# Reshaping a nanobody against a bacterial HEPN domain-containing protein

Our target is a bacterial HEPN domain-containing protein: MNFFDTFQDDLKKQRYKKAAFELHQATERFYSCLLLVLTNYKPNTHNLKLLNSLSILQDERLAEVFPQDSKFQRRRFQLLKRAYVDARYSEHYQITEEELTWLAERVRDLQALTEELCLEKIESFER

Our starting binder is this nanobody: QVQLQESGGGLVQAGGSLRLSCAASGNLGNFGMMGWYRQAPGKEREFVAAILRSGGAWYADSVKGRFTISRDNAKNTVYLQMNSLKPEDTAVYYCASGARRYWGQGTQVTVSS

The two are predicted to dock like this:
Amino acid sequence: MNFFDTFQDDLKKQRYKKAAFELHQATERFYSCLLLVLTNYKPNTHNLKLLNSLSILQDERLAEVFPQDSKFQRRRFQLLKRAYVDARYSEHYQITEEELTWLAERVRDLQALTEELCLEKIESFER
Amino acid sequence: QVQLQESGGGLVQAGGSLRLSCAASGNLGNFGMMGWYRQAPGKEREFVAAILRSGGAWYADSVKGRFTISRDNAKNTVYLQMNSLKPEDTAVYYCASGARRYWGQGTQVTVSS
């Protein structure tokens, strides 16, 4: 089952909080798998700010995935970060389809770049 | 299932410029990070440039400052602007997607002295 298929189905059904939680879980999984491959250590955390920072220390290209140069960009990252708890438990957590679509584009970049970095690491062992 | 088609290759004198295009079609859910690679006769395929959906880009050291990668997401197309071309840039240029799972058939670039 493809994560993005599930996400798109929830988006069509206007399950925005559920879709936000799904994006958070995917983001966490991609960072954690990357860190495991690159460092042999899988962080035990749900904190996307920490996972983002640890990943950028391994490869600076990862800073391009969640750009935080503008207030717009920083706000969207905060919405993603908050989804782990707030999307399930806070009646005040609100996220729009536009914000979810933008975030999904970021998660697609994360998936692609983490996959590429993992392939580079594996190739370094085959010599 | 992403299909990639390169265009824009050709013969050019040293110091000249070319612009390559890579059009993507098919299952665009797999269309994200895109890259350009090249292979000269007798050499292994090497990385040239890559770009994220967001526009973040990076380059091989041998082409920095001379080549620019860009994309038009509305047209599902990625470009490689190649300036100040050198004979050592002579190669078949390939675009790739899906962590190098999908490749085009390549376009020849020949730079004469």
């Amino acid at each position: 089952m493809n994560f993005f298929d599930t996400f798109q189905d929830d988006l069509k059904k206007q399950r925005y909080k559920k879709a936000a939680f799904e994006l958070h879980q995917a983001t966490e999984r991609f960072y954690s798998c990357l860190l495991l491959v690159l460092t042999n250590y899988k962080p035990n955390t749900h904190n996307l700010k920490l996972l983002n920072s640890l990943s950028i220390l391994q490869d600076e290209r990862l800073a391009e995935v969640f750009p935080q140069d503008s207030k717009f960009q920083r706000r969207r990252f905060q919405l993603l970060k908050r989804a782990y708890v707030d999307a399930r438990y806070s009646e005040h957590y609100q996220i729009t389809e536009e914000e979810l679509t933008w975030l999904a584009e970021r998660v697609r970049d994360l998936q692609a770049l983490t996959e590429e970095l993992c392939l580079e690491k594996i190739e370094s062992f085959e010599r | 299932q992403v299909q990639l088609q390169e265009s824009g290759g050709g013969l050019v004198q040293a110091g000249g410029s070319l612009r390559l295009s890579c059009a993507a079609s098919g299952n665009l859910g797999n269309f994200g990070m895109m890259g350009w690679y090249r292979q000269a006769p007798g050499k292994e395929r090497e990385f040239v440039a890559a770009i994220l959906r967001s526009g973040g880009a990076w380059y091989a050291d041998s082409v920095k400052g001379r080549f620019t990668i860009s994309r038009d997401n509305a047209k599902n197309t990625v470009y490689l602007q190649m300036n100040s071309l050198k004979p050592e840039d002579t190669a078949v240029y390939y675009c790739a997607s899906g962590a190098r799972r999908y490749w085009g058939q390549g376009t020849q670039v020949t730079v004469s002295s």

The site is helical and rich in acidic side chains. It takes in the target's Arg61, Glu64 and Val65, plus a stretch from Glu105 to Glu123, and all three nanobody CDR loops reach it. We number sequentially along each chain, without an antibody scheme. Every structure and binding change here is a computed prediction, not a measurement.

## Leu52 to Ile, Ala99 to Leu

We begin with the starting nanobody as the running best. Its Leu52, in CDR2, rests against the target's Glu64 and Asp109, and its Ala99, in CDR3, against Glu115. Changing both is predicted to be severely damaging. No reliable pose emerges, and we cannot say which change is responsible.

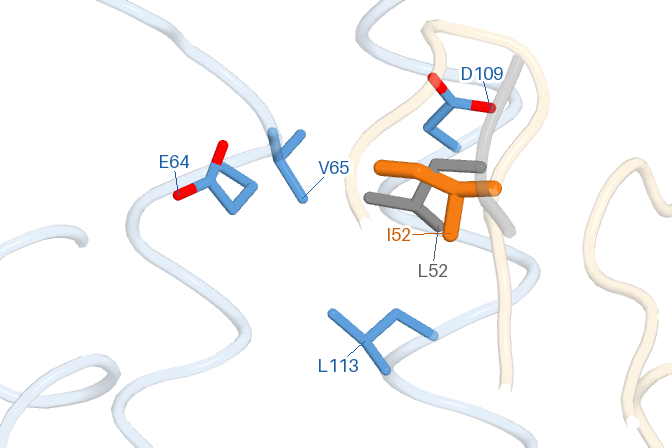
Leu52 to Ile near the target's Glu64, Val65, Asp109 and Leu113, with the old side chain gray, the new one orange and target residues blue. These views use one predicted model apiece and draw its polar contacts as dashes; the text counts only contacts that most of the models share.

## Asn30 to Ser

The binder's Asn30, in CDR1, has no lasting contact with the target. Serine here is predicted to be tolerated. It grazes the target's Arg108, while the binder's Arg53 stops leaning on that residue. Position 30 seems to contribute little, and we keep asparagine.

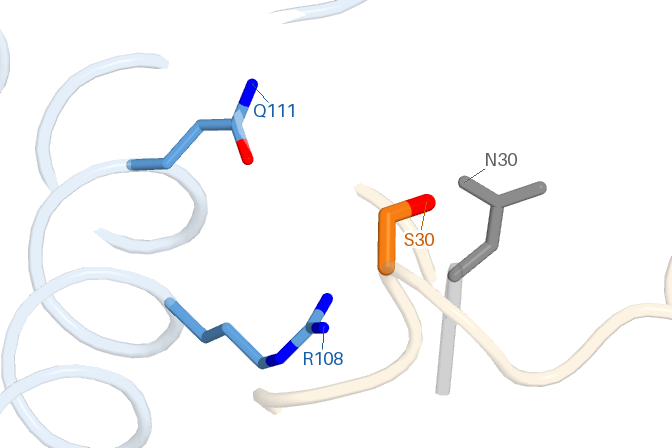
Asn30 to Ser, with the target's Arg108 and Gln111.

## Gly29 to Phe, Arg100 to Leu

In CDR1, Gly29 hydrogen-bonds through its backbone to the target's Arg108. In CDR3, Arg100 forms salt bridges with the target's Glu116 and Glu123. This design is predicted to be highly damaging and has no dependable pose. Lost charge pairing or crowding at the former glycine could each explain that.

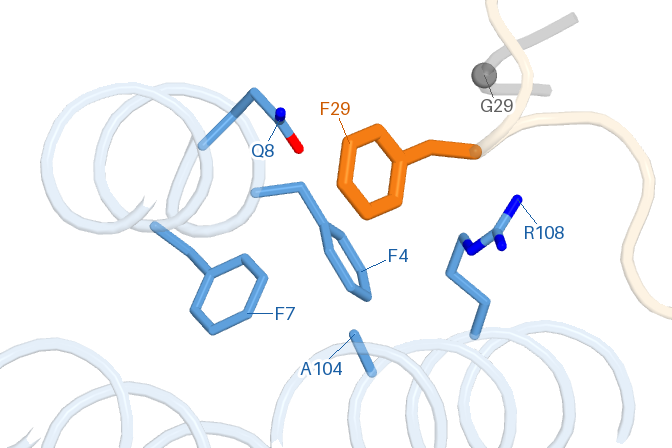
Gly29 to Phe, with target residues including Ala104 and Arg108.

## Leu52 to Tyr

Now we change only Leu52, the binder's contact with the target's Glu64 and Asp109. Tyrosine is predicted to be severely damaging, leaving no credible complex. Its ring may be too large for the space leucine fills.

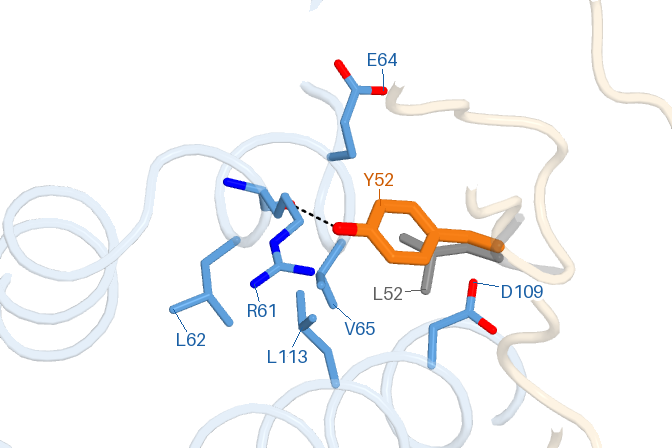
Leu52 to Tyr, with target residues including Glu64, Val65 and Asp109.

## Gly56 to Ile

Gly56, in CDR2, just brushes the target's Glu64. The change is predicted to be damaging. Isoleucine settles against Glu64, and the binder's Ser54 gains a hydrogen bond to Asp109. But the binder's Leu52 loses Glu64, and its Met33 loses Ala112 and Leu113. The added bulk apparently displaces more useful packing.

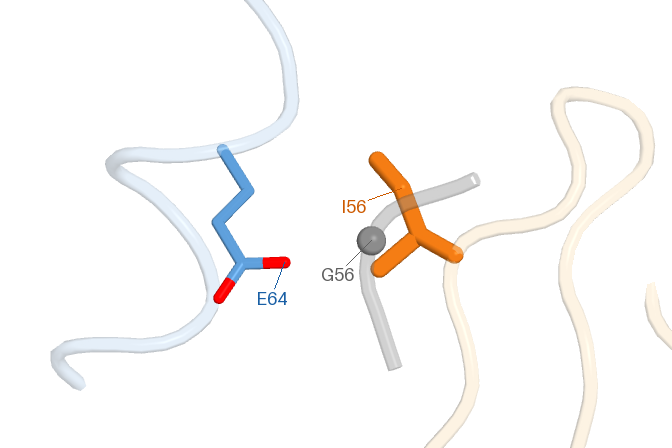
Gly56 to Ile, beside the target's Glu64.

## Arg101 to Ala

Arg101, in CDR3, makes a salt bridge with the target's Glu115. Trimming it is predicted to be damaging. Alanine finds no stable partner, and the binder's Arg53 loses its packing against Arg108 and Asp109. The charge pair probably helps seat the whole nanobody.

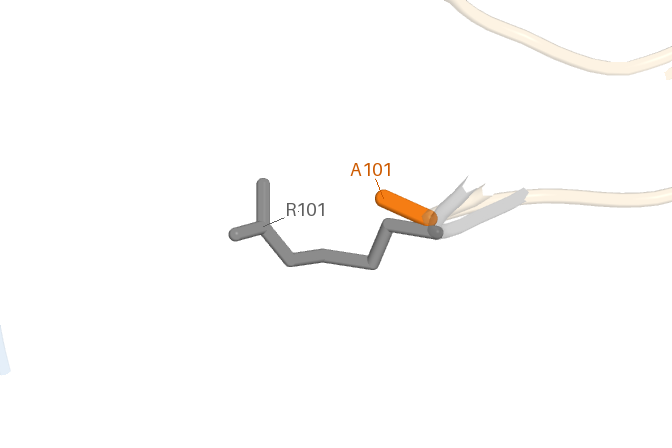
Arg101 to Ala, with the old binder laid onto the new pose and no target residue close enough to draw.

## Leu52 to Asn, Ser54 to Phe

Both binder residues meet the target's Asp109: Leu52 by packing, which extends to Glu64, and Ser54 by a backbone hydrogen bond. Together the changes are predicted to be very damaging, with no trustworthy pose. Lost hydrophobic packing and a crowded loop are both plausible causes.

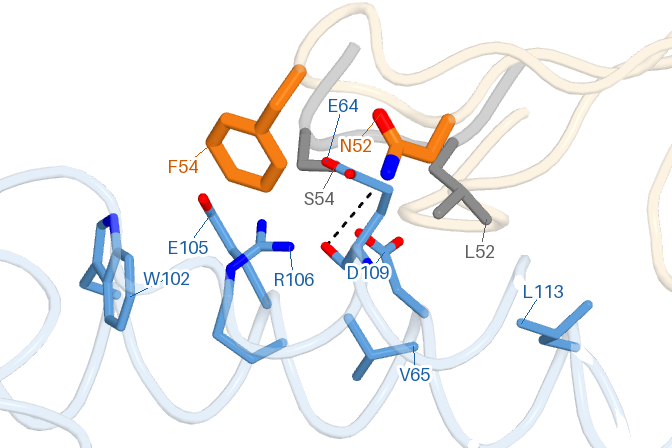
Ser54 to Phe and Leu52 to Asn, with target residues including Glu64, Arg106 and Asp109.

## Met33 to Leu, Ser54 to Gly

Met33, in CDR1, lies against the target's Ala112, Leu113 and Glu116, while the binder's Ser54 offers its backbone to Asp109. This pair is predicted to be advantageous, and both changes enter the running best. Leu33 touches Leu113 and Glu116, and Gly54 retains the backbone bond. Leucine's lower flexibility or glycine's backbone freedom might help, but the contacts neither explain the gain nor apportion it.

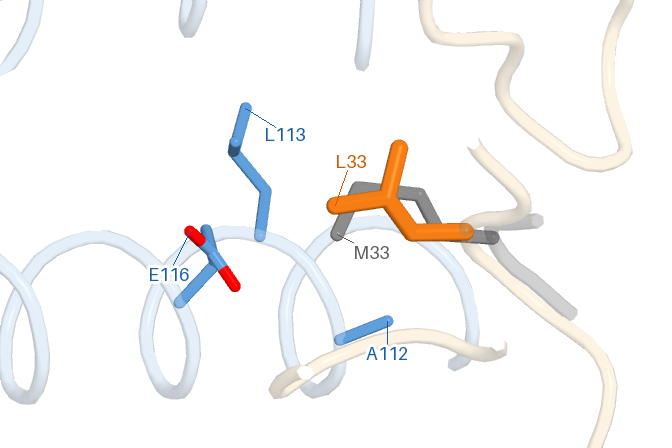
Met33 to Leu, with the target's Ala112, Leu113 and Glu116.

## Leu52 to Lys

In the new running best, Leu52 still sits against the target's Glu64 and Asp109. Lysine is predicted to be severely damaging, and no convincing pose forms. Despite the acidic neighbors, this position seems to need a snug hydrophobic fit more than a positive charge.

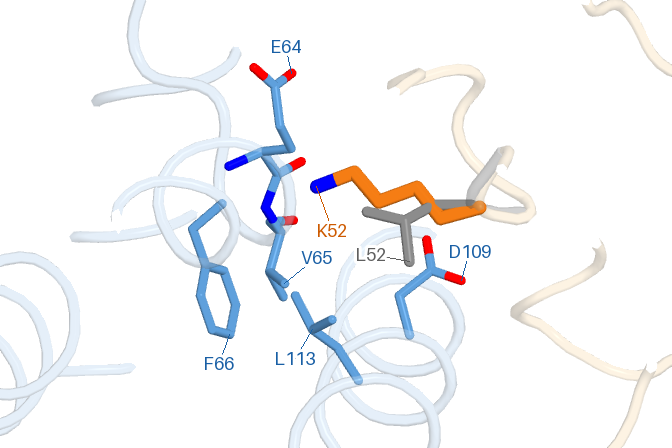
Leu52 to Lys, with the variant laid onto the earlier pose near target residues including Glu64 and Asp109.

## Leu52 to Phe, Arg53 to His

Leu52 contacts the target's Glu64 and Asp109. Its CDR2 neighbor Arg53 forms a salt bridge with Glu105, lies along Arg108 and Asp109, and bonds to Asp109 through its backbone. The combination is predicted to be highly damaging, again without a reliable pose. A ring at 52 recalls the tyrosine result, though histidine may contribute too.

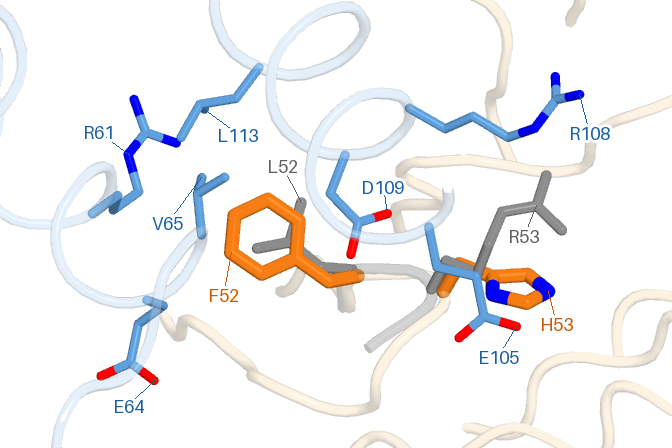
Leu52 to Phe and Arg53 to His, with target residues including Glu64, Glu105 and Asp109.

## Arg53 to Ser

Here we change only the binder's Arg53, with its salt bridge to the target's Glu105 and its contacts with Arg108 and Asp109. Serine is predicted to be advantageous and joins the running best. The salt bridge goes, but the backbone bond to Asp109 stays, and the hydroxyl also bonds to Asp109. A short, well-placed donor may be worth more than a long, flexible cation beside the target's own Arg108.

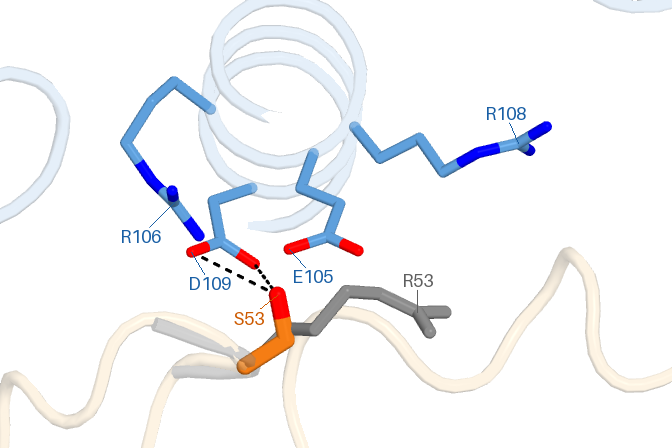
Arg53 to Ser, with the target's Glu105, Arg106, Arg108 and Asp109.

## Leu52 to Val, Gly54 to Arg

The binder's Leu52 now nestles against the target's Glu64, Val65 and Asp109, and Gly54 bonds to Asp109 through its backbone. Replacing both is predicted to be very damaging. Val52 hardly reaches Asp109, and the binder's Leu33 loses Leu113. Arg54 gives up the backbone bond and lies against the target's Pro67 and Arg106. Looser packing and repulsion between the arginines may both matter.

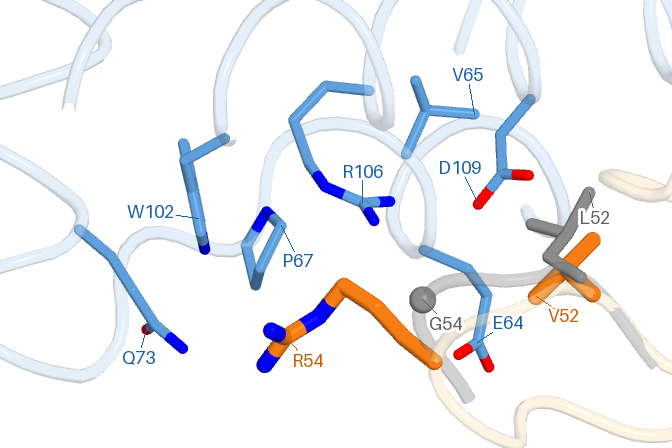
Gly54 to Arg and Leu52 to Val, with target residues including Pro67, Arg106 and Asp109.

## Ser53 to Asp, Gly56 to Arg

The binder's Ser53 hydrogen-bonds to the target's Asp109, and Gly56 skims Glu64. This design is predicted to be severely damaging, and its pose is unresolved. Aspartate would face a like charge, while arginine may bring unwelcome bulk, as isoleucine seemed to at 56.

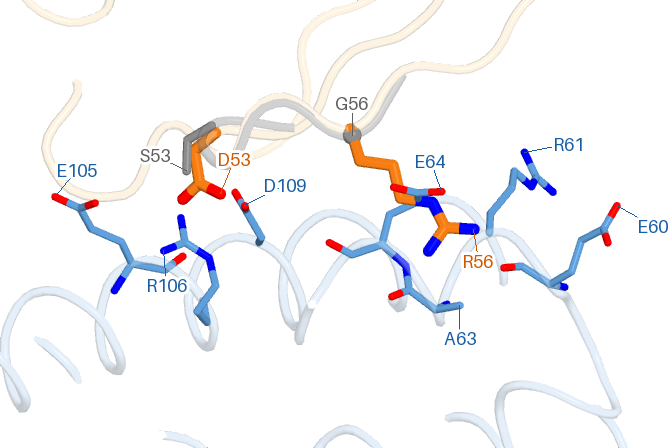
Ser53 to Asp and Gly56 to Arg, with the variant laid onto the earlier pose near target residues including Glu64 and Asp109.

## Gly32 to Ala, Gly54 to Asp

Gly32, in CDR1, lightly touches the target's Asp109 and Ala112, while the binder's Gly54 has its backbone bond to Asp109. The changes are predicted to be highly damaging and yield no dependable complex. A methyl group may not fit at 32, or Asp109 may repel the new aspartate.

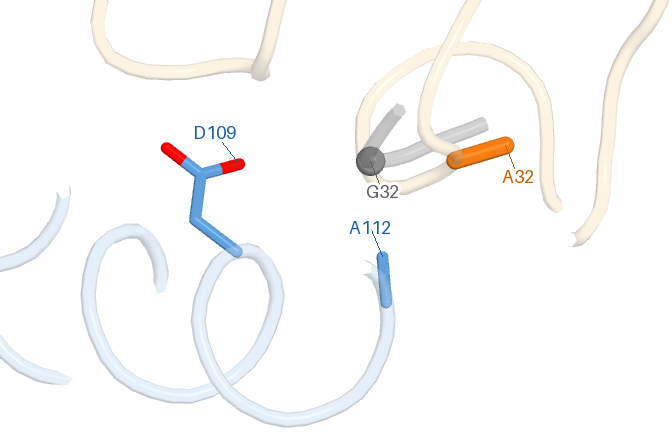
Gly32 to Ala, with the variant laid onto the earlier pose beside the target's Asp109 and Ala112.

## Ser53 to His, Trp58 to Glu

Within CDR2, Ser53 holds the target's Asp109, and Trp58 covers its Arg61 and Leu113. Swapping both is predicted to be very damaging. The nanobody adopts a different pose, with His53 at the target's Glu98 and Glu58 against Ser70, Lys71 and Phe72. These new contacts probably reflect the loss of the original anchors.

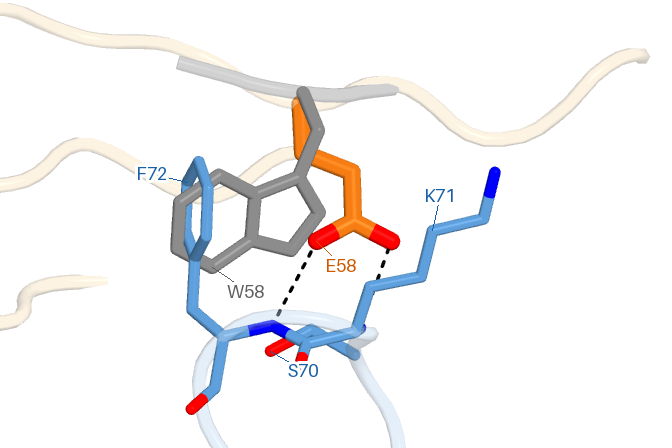
Trp58 to Glu, with the old binder laid onto the new pose near the target's Ser70, Lys71 and Phe72.

## Ala99 to Ser, Arg100 to Lys

The binder's Ala99 touches the target's Glu115, and Arg100 pairs with Glu116 and Glu123 while resting on Leu119. These conservative changes are predicted to be severely damaging. Ser99 leaves Glu115 and only grazes Leu119, and Lys100 keeps just Glu116. Arginine's broad charged group may be needed to span the glutamates, although serine could share the blame.

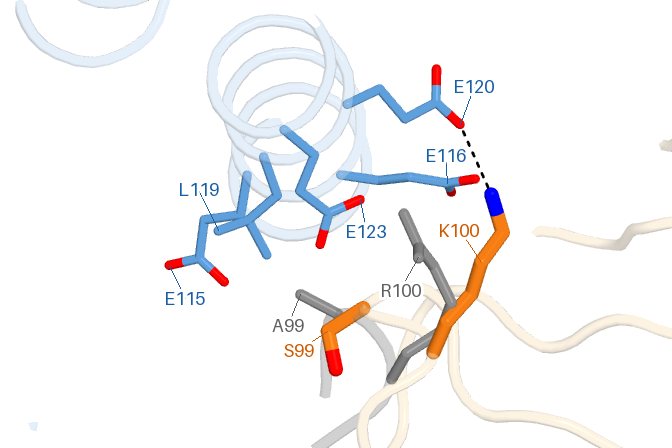
Arg100 to Lys and Ala99 to Ser, with target residues including Glu115, Glu116, Leu119 and Glu123.

## What this target wants

The best design overall carries Met33 to Leu, Arg53 to Ser and Ser54 to Gly. Its interface is confidently modelled, and together the changes are predicted to be strongly advantageous over the start.

Here is its sequence: QVQLQESGGGLVQAGGSLRLSCAASGNLGNFGLMGWYRQAPGKEREFVAAILSGGGAWYADSVKGRFTISRDNAKNTVYLQMNSLKPEDTAVYYCASGARRYWGQGTQVTVSS

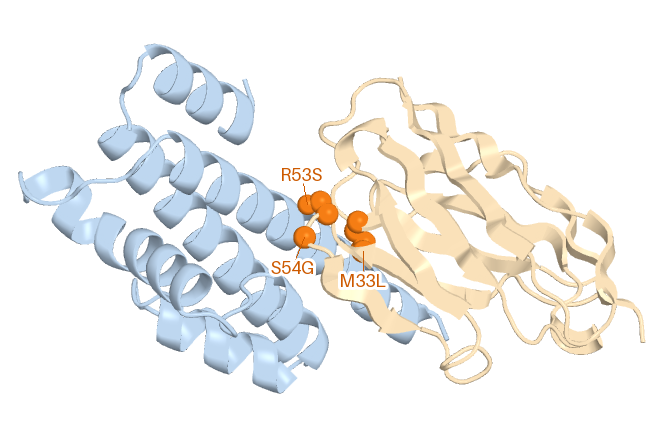
The whole final complex, with the target pale blue, the binder pale orange and the side chains that differ from the start as orange spheres.

The predictions favor a compact CDR2 around the target's Asp109, with a small hydrogen-bond donor at binder position 53 and a backbone bond from 54, where glycine serves. They favor leucine at 52, against the target's Glu64, Val65 and Asp109. Every design replacing it fares far worse, though only tyrosine and lysine are tested alone.

The favored design also covers the target's Leu113 with the hydrophobic Leu33 and Trp58. In CDR3 it keeps a small Ala99, with Arg100 reaching the target's Glu116 and Glu123 and Arg101 reaching Glu115.

The predictions argue against bulk at binder position 56 and against removing the charge at 101. More tentatively, since the evidence comes from paired changes, they discourage enlarging Gly29 or Gly32, replacing Trp58 or Arg100, and putting acidic or bulky residues at 53 and 54. On this acidic surface, they favor positive charge in CDR3, and close fit and hydrogen bonding in CDR2.